Substitutions at the interface of a nanobody and an SCP2 domain

The starting design is a nanobody directed at an SCP2 sterol-binding domain-containing protein from an Actinomycetota bacterium. All structures and effects on binding here are computed, not measured.

Target: MADEVLFGTLDWLDMFVKLYNERPELQEALKDLDAKVGYEFTDRPDLVPKFVHMKEGVAVEHGEFSDPATMDYVIKANYETWKLMTMGELDPMNALMAGKVKVQGNMAALLKHADGFKQTFDVVSAIPTAFD

Starting design: QVQLVESGGGLVQAGGSLRLSCAASGFTYRPIILRWYRQAPGKEREWVAAIIPVVDAQYYADSVKGRFTISRDNAKNTVYLQMNSLKPEDTAVYYCNVVALTEDLESIDYWGQGTQVTVSA

In silico complex, binder last:
């Protein structure tokens, strides 16, 4: 565990944003997304919700949030669902279609970016991640 | 009033095919996801297939991938499920589901009454 980063922490999000911004192909895939996107664990109140602010394919800001009204979208799932998606054992779109992932916000608009979001899991798979 | 009416179910031998239809009417809110679910006796309802209209993309549960095809006809407001290479474990009541987005950007699920599919060995 010495070189791993704990999932659901700011340290994990810091690494995600750094690696994401190093990938121009992912920035191209999400170039039309201009939004604050929140990520929430429905069964882990100890894990404060995190967000990434996307603008012109770049993650320009990230952090924690408490008021979902400040987000354009909030993507919600329990910890196990997030873990399985992070490990590549559950396809994120299948999770959404099966109801294991919920979205607050204009889902019709967000779904236009579904392929781009799926591609960001190339970054997720590159993070040496610990789970608890 | 929103109505989803499934049809096309029936009894079929293993290896056979069926085509389910779901006729949709009365929508006030914008449909954003069109899905099929199924429920076998004594089991939880499970997702089978989905189509996202805005990007015309289809998704399938692993258990049906390669055998089932979801499609739609916008002129008829109808969603289809083509089921090929049917197996006894596909026996279930099949439900049409539509997710629509309200003016307040909340998702609402609408469900049909279901159509029985029985696959004999």
């Amino acid at each position: 565990m010495a070189d791993e980063v704990l999932f659901g922490t700011l340290d994990w999000l810091d690494m995600f944003v750094k690696l994401y911004n190093e990938r121009p192909e992912l920035q191209e895939a999400l170039k039309d997304l201009d939004a604050k996107v929140g990520y929430e664990f429905t069964d882990r109140p100890d894990l404060v919700p995190k967000f990434v602010h996307m603008k012109e394919g770049v993650a320009v800001e990230h952090g924690e949030f408490s008021d979902p009204a400040t987000m354009d979208y909030v993507i919600k799932a329990n910890y196990e669902t997030w873990k399985l998606m992070t490990m590549g054992e559950l396809d994120p779109m299948n999770a959404l279609m099966a109801g294991k992932v919920k979205v607050q916000g204009n889902m019709a608009a967000l779904l236009k970016h579904a392929d781009g979001f799926k591609q960001t899991f190339d970054v997720v798979s590159a993070i040496p991640t610990a789970f608890d | 009033q929103v109505q989803l009416v499934e049809s096309g179910g029936g009894l079929v031998q293993a290896g056979g095919s069926l085509r389910l239809s779901c006729a949709a009417s009365g929508f006030t809110y914008r449909p954003i996801i069109l899905r099929w679910y199924r429920q076998a006796p004594g089991k939880e309802r499970e997702w089978v297939a989905a189509i996202i209209p805005v990007v015309d993309a289809q998704y399938y549960a692993d258990s049906v991938k390669g055998r089932f095809t979801i499609s739609r006809d916008n002129a008829k407001n109808t969603v289809y499920l083509q089921m090929n290479s049917l197996k006894p474990e596909d026996t279930a009541v099949y439900y049409c589901n539509v997710v629509a987005l309200t003016e307040d950007l909340e998702s609402i699920d609408y469900w049909g009454q279901g159509t029985q599919v029985t696959v004999s060995a």

Residues are numbered sequentially, not by an antibody scheme. The binder meets a largely helical patch of the target. Binder residues I33, R35, W47, A50, I52 and Y59 surround target M97, while I32 touches target M107, V54 touches K112, and L101 and L105 reach loop residue N106. Every substitution is in the binder, and each variant is built from and compared with the best design so far.

Problem: I32 in CDR1 contacts target M107, and L101 in CDR3 contacts N106. What do I32L and L101F do together?

Solution: The variant ranks worse. L32 adds target A108 and F101 spreads over G105, N106 and M107, but binder I33 loses L111, which may outweigh those gains.

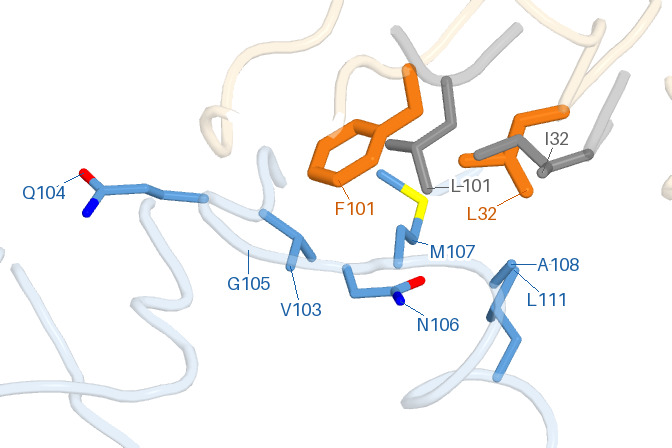
I32L and L101F near target G105 to A108, with old side chains gray, new ones orange and target residues blue. The close-ups each come from a single predicted structure, whose polar contacts are dashed; some don't hold up in repeat predictions, and the text doesn't count them.

Problem: I32 rests on target M107, and I52 in CDR2 on M97 and L111. How does I32R with I52L fare?

Solution: It scores far below the start, and the binder cannot be placed reliably. Either the new charge or the altered branching could disturb this nonpolar patch.

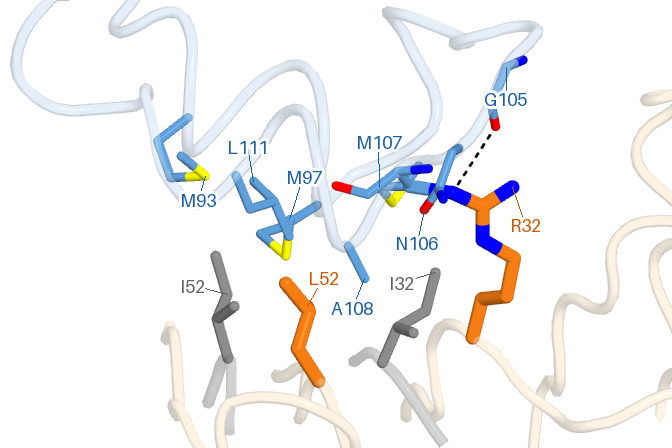
I32R and I52L near target M97, M107 and L111.

Problem: I33 in CDR1 touches target M97 and L111, and A50 in CDR2 touches M97. What follows from I33W and A50T?

Solution: Predicted binding falls sharply, and the pose becomes uncertain. Both side chains grow, so crowding around M97 is plausible.

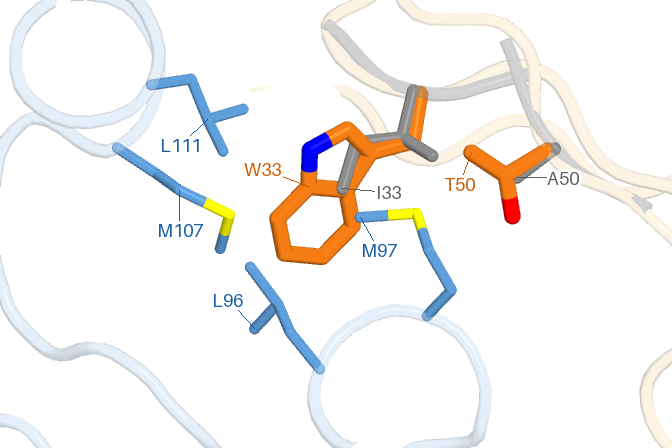
I33W and A50T overlaid on the earlier pose, near target M97 and L111.

Problem: I32 lies against target M107, and A50 against M97. How do I32M and A50L compare?

Solution: The pair ranks far worse, with no dependable pose. Leucine may not fit the space alanine occupies, though I32M could contribute.

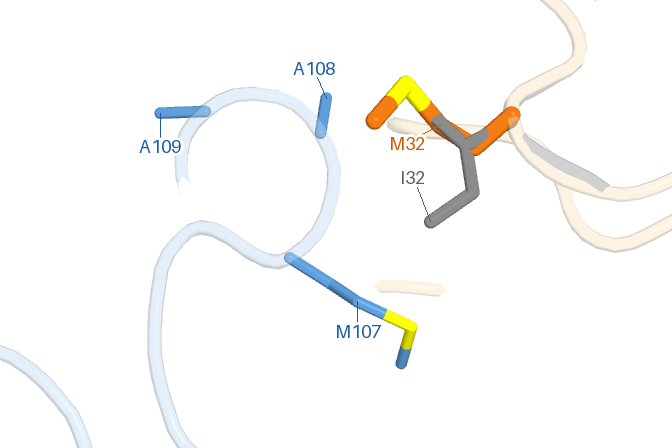
I32M overlaid on the earlier pose, near target M107 and A108.

Problem: L101 contacts target N106. What does L101K do alone?

Solution: It is predicted to be strongly deleterious. K101 finds no lasting partner, and binder L105 also loses N106, suggesting that lysine unsettles CDR3 at this target loop.

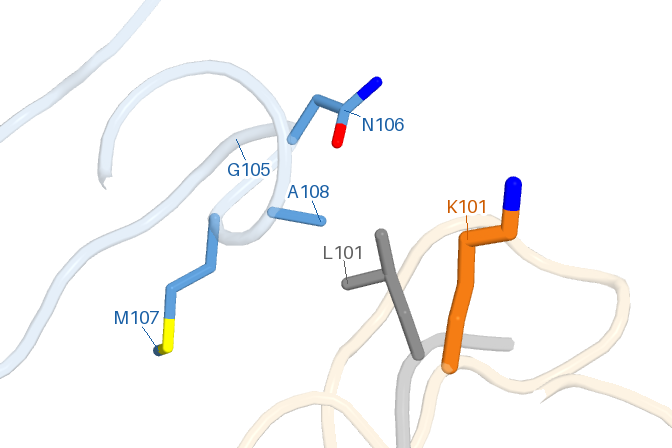
L101K near target G105 to A108.

Problem: I33 bridges target M97 and L111. What is the effect of I33T?

Solution: It scores below the start. T33 keeps M97 but loses L111, probably because threonine is shorter and more polar.

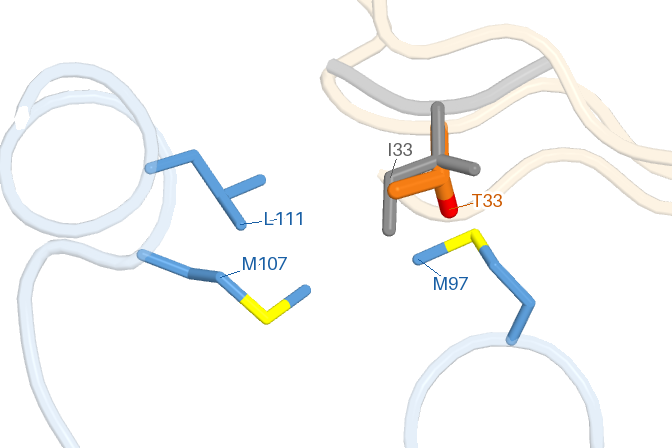
I33T near target M97, M107 and L111.

Problem: L34 in CDR1 has no stable target contact, while L105 in CDR3 touches N106. How does L34T with L105Y rank?

Solution: It ranks better, and both substitutions are carried forward. Y105 covers target G105 as well as N106, binder V55 gains K112, and T34 makes no stable contact. The broader ring may help, but its effect is not isolated.

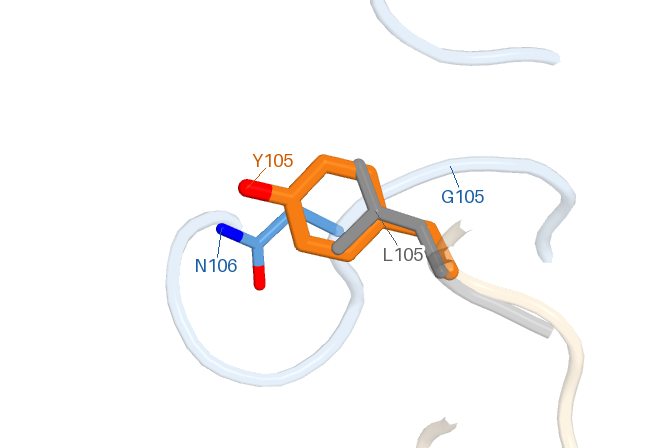
L105Y near target G105 and N106.

Problem: R35 in CDR1 touches target M97 and hydrogen-bonds to its backbone, while L101 touches N106. What do R35K and L101F do?

Solution: They are predicted to diminish binding. K35 preserves both interactions, but F101 shifts to target M107. Binder I32 loses M107, while V55 gains L111. The phenyl ring may displace I32, although lysine could also carry a cost.

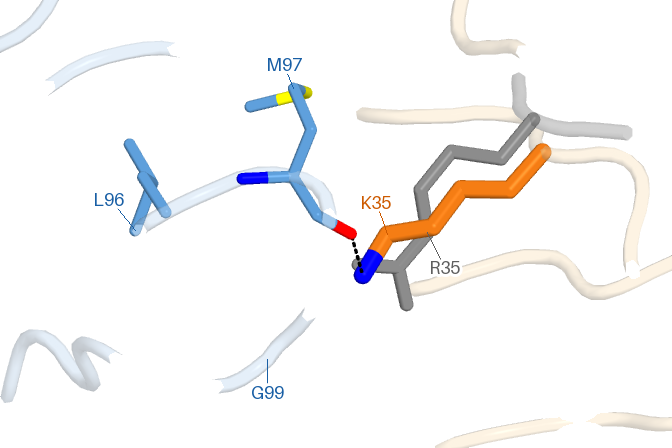
R35K near target L96, M97 and G99.

Problem: V99 in CDR3 only grazes target M107. What does V99I change?

Solution: It is predicted to be beneficial and joins the best design so far. I99 still only grazes M107, so the contacts do not explain the gain.

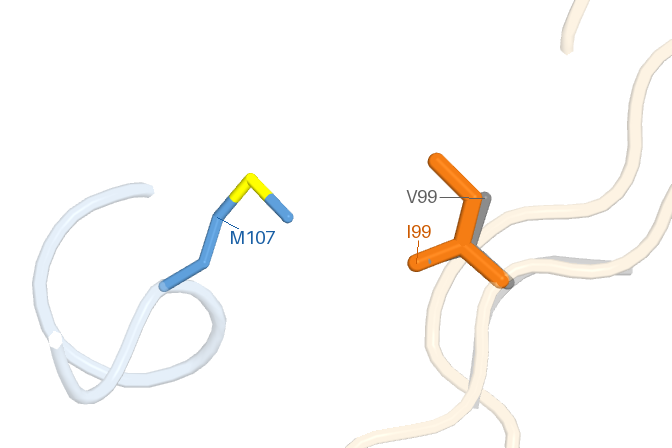
V99I near target M107.

Problem: R35 holds target M97 through side-chain contact and a backbone hydrogen bond. What happens with R35A?

Solution: The variant ranks worse. A35 hardly reaches M97 and binder Y59 loses it, though L101 gains A108. Losing arginine's reach and hydrogen bond is the likely cost.

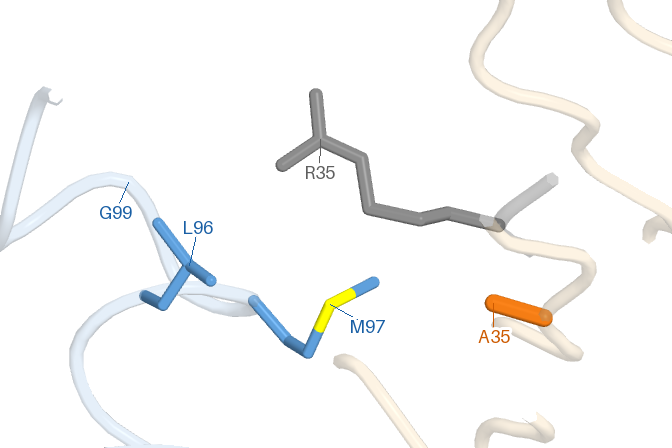
R35A near target L96, M97 and G99.

Problem: Y59 in CDR2 contacts target M93 and M97. Y105 covers G105 and N106 and by now hydrogen-bonds to N106. How do Y59F and Y105K fare?

Solution: They score far below the best design so far. F59 retains both methionines, whereas K105 loses G105 and the hydrogen bond. That points toward the lysine without clearing Y59F.

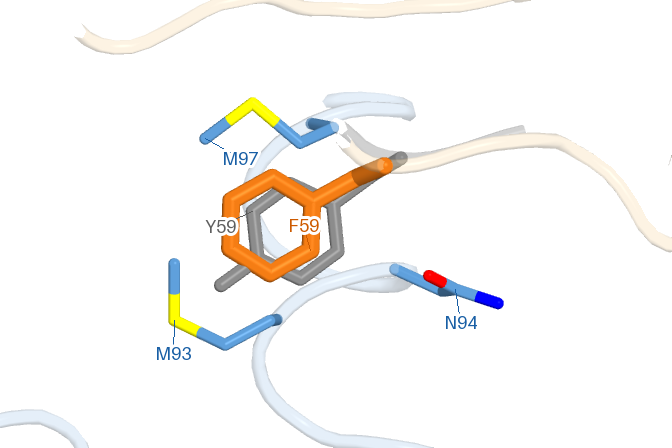
Y59F near target M93, N94 and M97.

Problem: In CDR2, V54 brushes target A108 and K112, and V55 touches K112. In CDR3, L101 touches N106, and D109 has no stable partner. What do V54E, V55T, L101Q and D109Q do?

Solution: Together they are predicted to boost binding, and all four are kept. Q101 touches target M107 and hydrogen-bonds to the backbone of G105 and M107, while binder I32 gains A108. E54 remains peripheral, T55 loses K112, Q109 brushes K102, and binder Y37 loses a hydrogen bond to the M97 backbone. Glutamine's amide plausibly suits the exposed loop backbone, but credit belongs to the set.

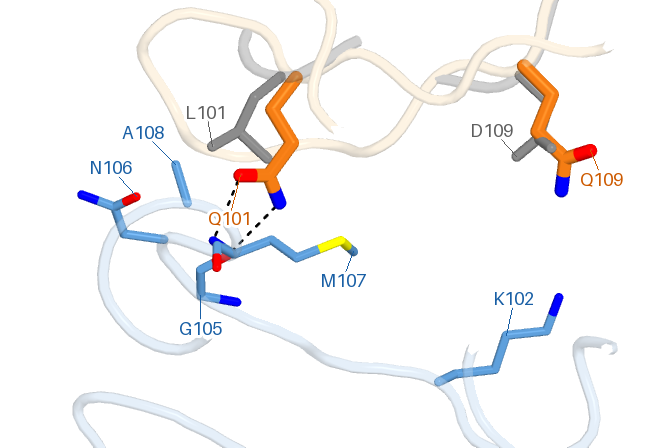
L101Q and D109Q near target K102 and G105 to A108.

Problem: Y105 covers target G105 and N106, with a hydrogen bond to the latter. What does the reversion Y105L do?

Solution: It is predicted to be neutral, and tyrosine stays. L105 covers both residues without the hydrogen bond, while binder I32 loses A108 and I33 loses M107. Covering the loop seems to matter more than bonding to N106.

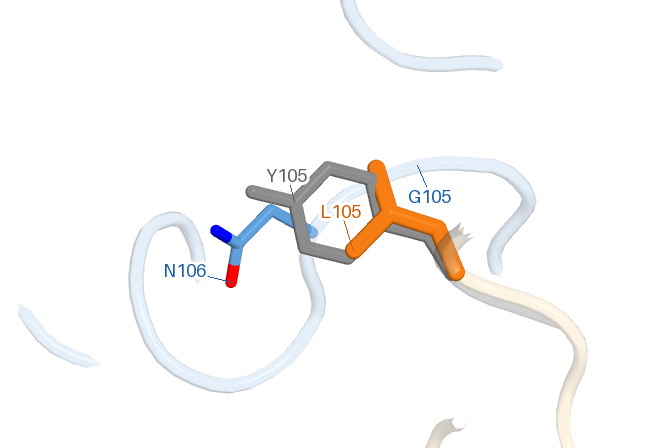
Y105L near target G105 and N106.

Problem: I33 now touches target M97, M107 and L111, and R35 hydrogen-bonds to the M97 backbone. How does I33T with R35N rank?

Solution: It ranks far worse. T33 keeps only M97, which N35 scarcely reaches. Binder W47 loses A98, and I52 loses M97 and L111. Binder Y37 regains its hydrogen bond and E54 gains K112, but these apparently cannot offset the thinner central packing.

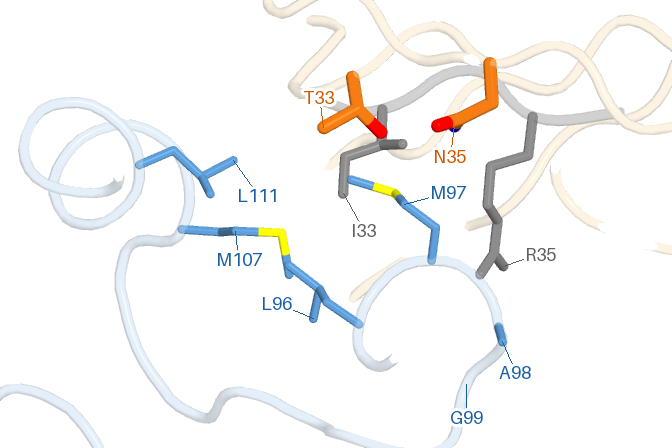
I33T and R35N near target M97, M107 and L111.

Problem: R30 in CDR1 skims target A108, Q101 bonds to the G105 and M107 backbone, Y105 covers G105 and N106, and S107 in CDR3 skims V103 and M107. What follows from R30E, Q101E, Y105G and S107L?

Solution: The set is predicted to be strongly deleterious. E101 touches target N106 and bonds to the backbone of M107 and A108, and L107 contacts M107. However, E30 loses contact, binder G105 hardly meets the loop, I32 loses A108 and I33 loses M107. Uncovering the loop may hurt, as may glutamate's inability to donate a hydrogen bond.

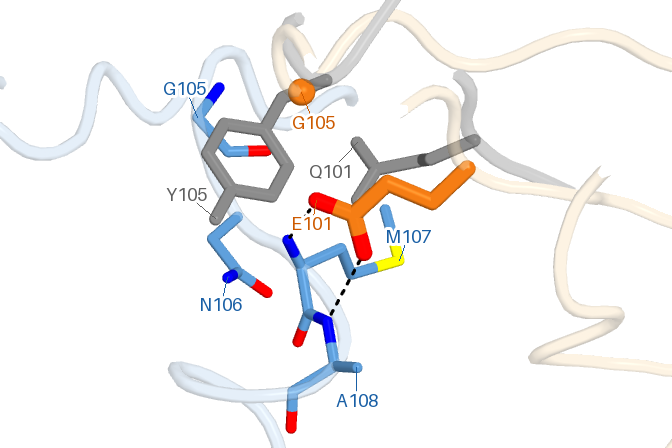
Q101E and Y105G near target G105 to A108.

Problem: I33 sits among target M97, M107 and L111. What does I33K do?

Solution: It greatly diminishes predicted binding. K33 keeps M97 and bonds to the target L96 backbone, but loses M107 and L111, and binder R35 no longer packs against M97. One hydrogen bond seems poor compensation for a charge in this hydrophobic cluster.

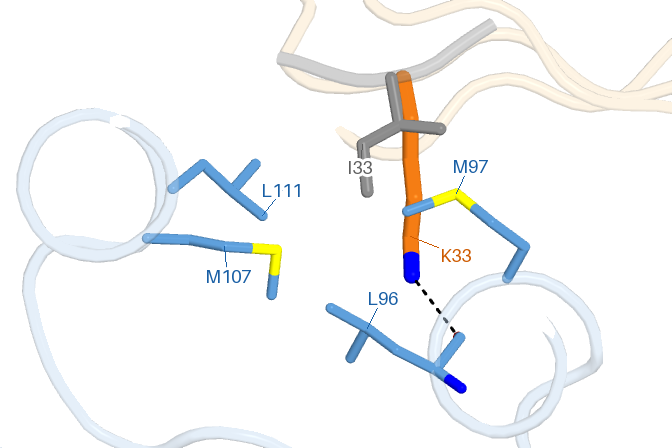
I33K near target L96, M97, M107 and L111.

Problem: A50 touches target M97, while E54 brushes A108 and K112. How do A50I and E54Y fare?

Solution: They rank far worse, leaving the pose unresolved. Every enlargement of A50 has coincided with this result, suggesting tight space, though each came with another substitution.

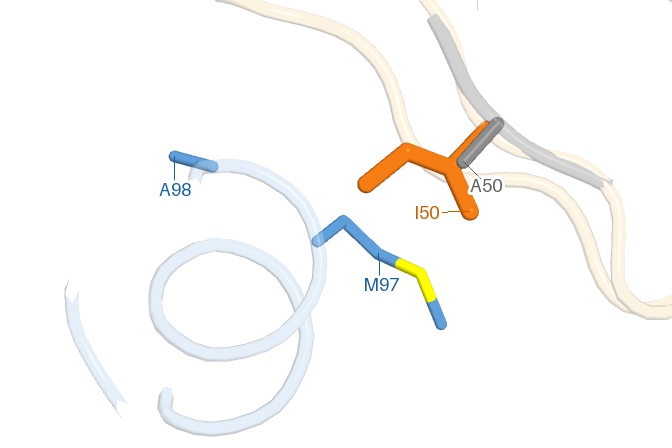
A50I overlaid on the earlier pose, near target M97 and A98.

Problem: I32 contacts target M107 and A108. R30 skims A108, E54 skims A108 and K112, and Q109 skims K102. What do R30V, I32M, E54D and Q109F do?

Solution: The variant scores below the best design so far. M32 retains both partners, while V30, D54 and F109 make no stable contact. Such faint losses do not clearly explain the drop.

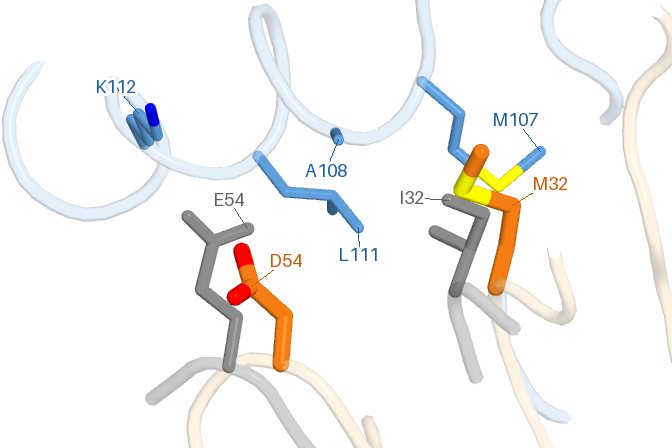
I32M and E54D near target M107, A108, L111 and K112.

The best design overall carries L34T, V54E, V55T, V99I, L101Q, L105Y and D109Q. It ranks far better than the start, with a confidently predicted interface.

Final design: QVQLVESGGGLVQAGGSLRLSCAASGFTYRPIITRWYRQAPGKEREWVAAIIPETDAQYYADSVKGRFTISRDNAKNTVYLQMNSLKPEDTAVYYCNVIAQTEDYESIQYWGQGTQVTVSA

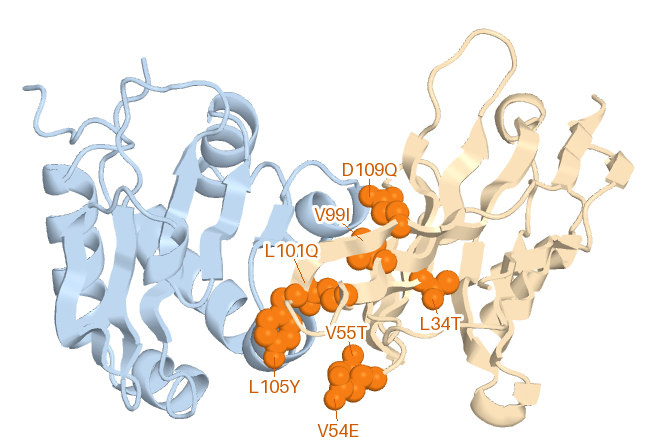
The final complex, with the target pale blue, the binder pale orange and side chains that differ from the start as orange spheres.

The predictions favor a close hydrophobic fit around target M97, M107 and L111. On the binder, this means isoleucine at 32, 33 and 52, aromatic W47 and Y59, probably a small residue at 50, and a long hydrogen-bond donor such as R35 for the M97 backbone. Near the target's G105 to M107 stretch, they favor isoleucine at binder position 99, tyrosine or leucine at 105 and, less certainly, glutamine at 101. They disfavor threonine or lysine at 33, short side chains at 35 and lysine at 101. Combined substitutions also caution against bulk at 50, phenylalanine at 101, and lysine or glycine at 105.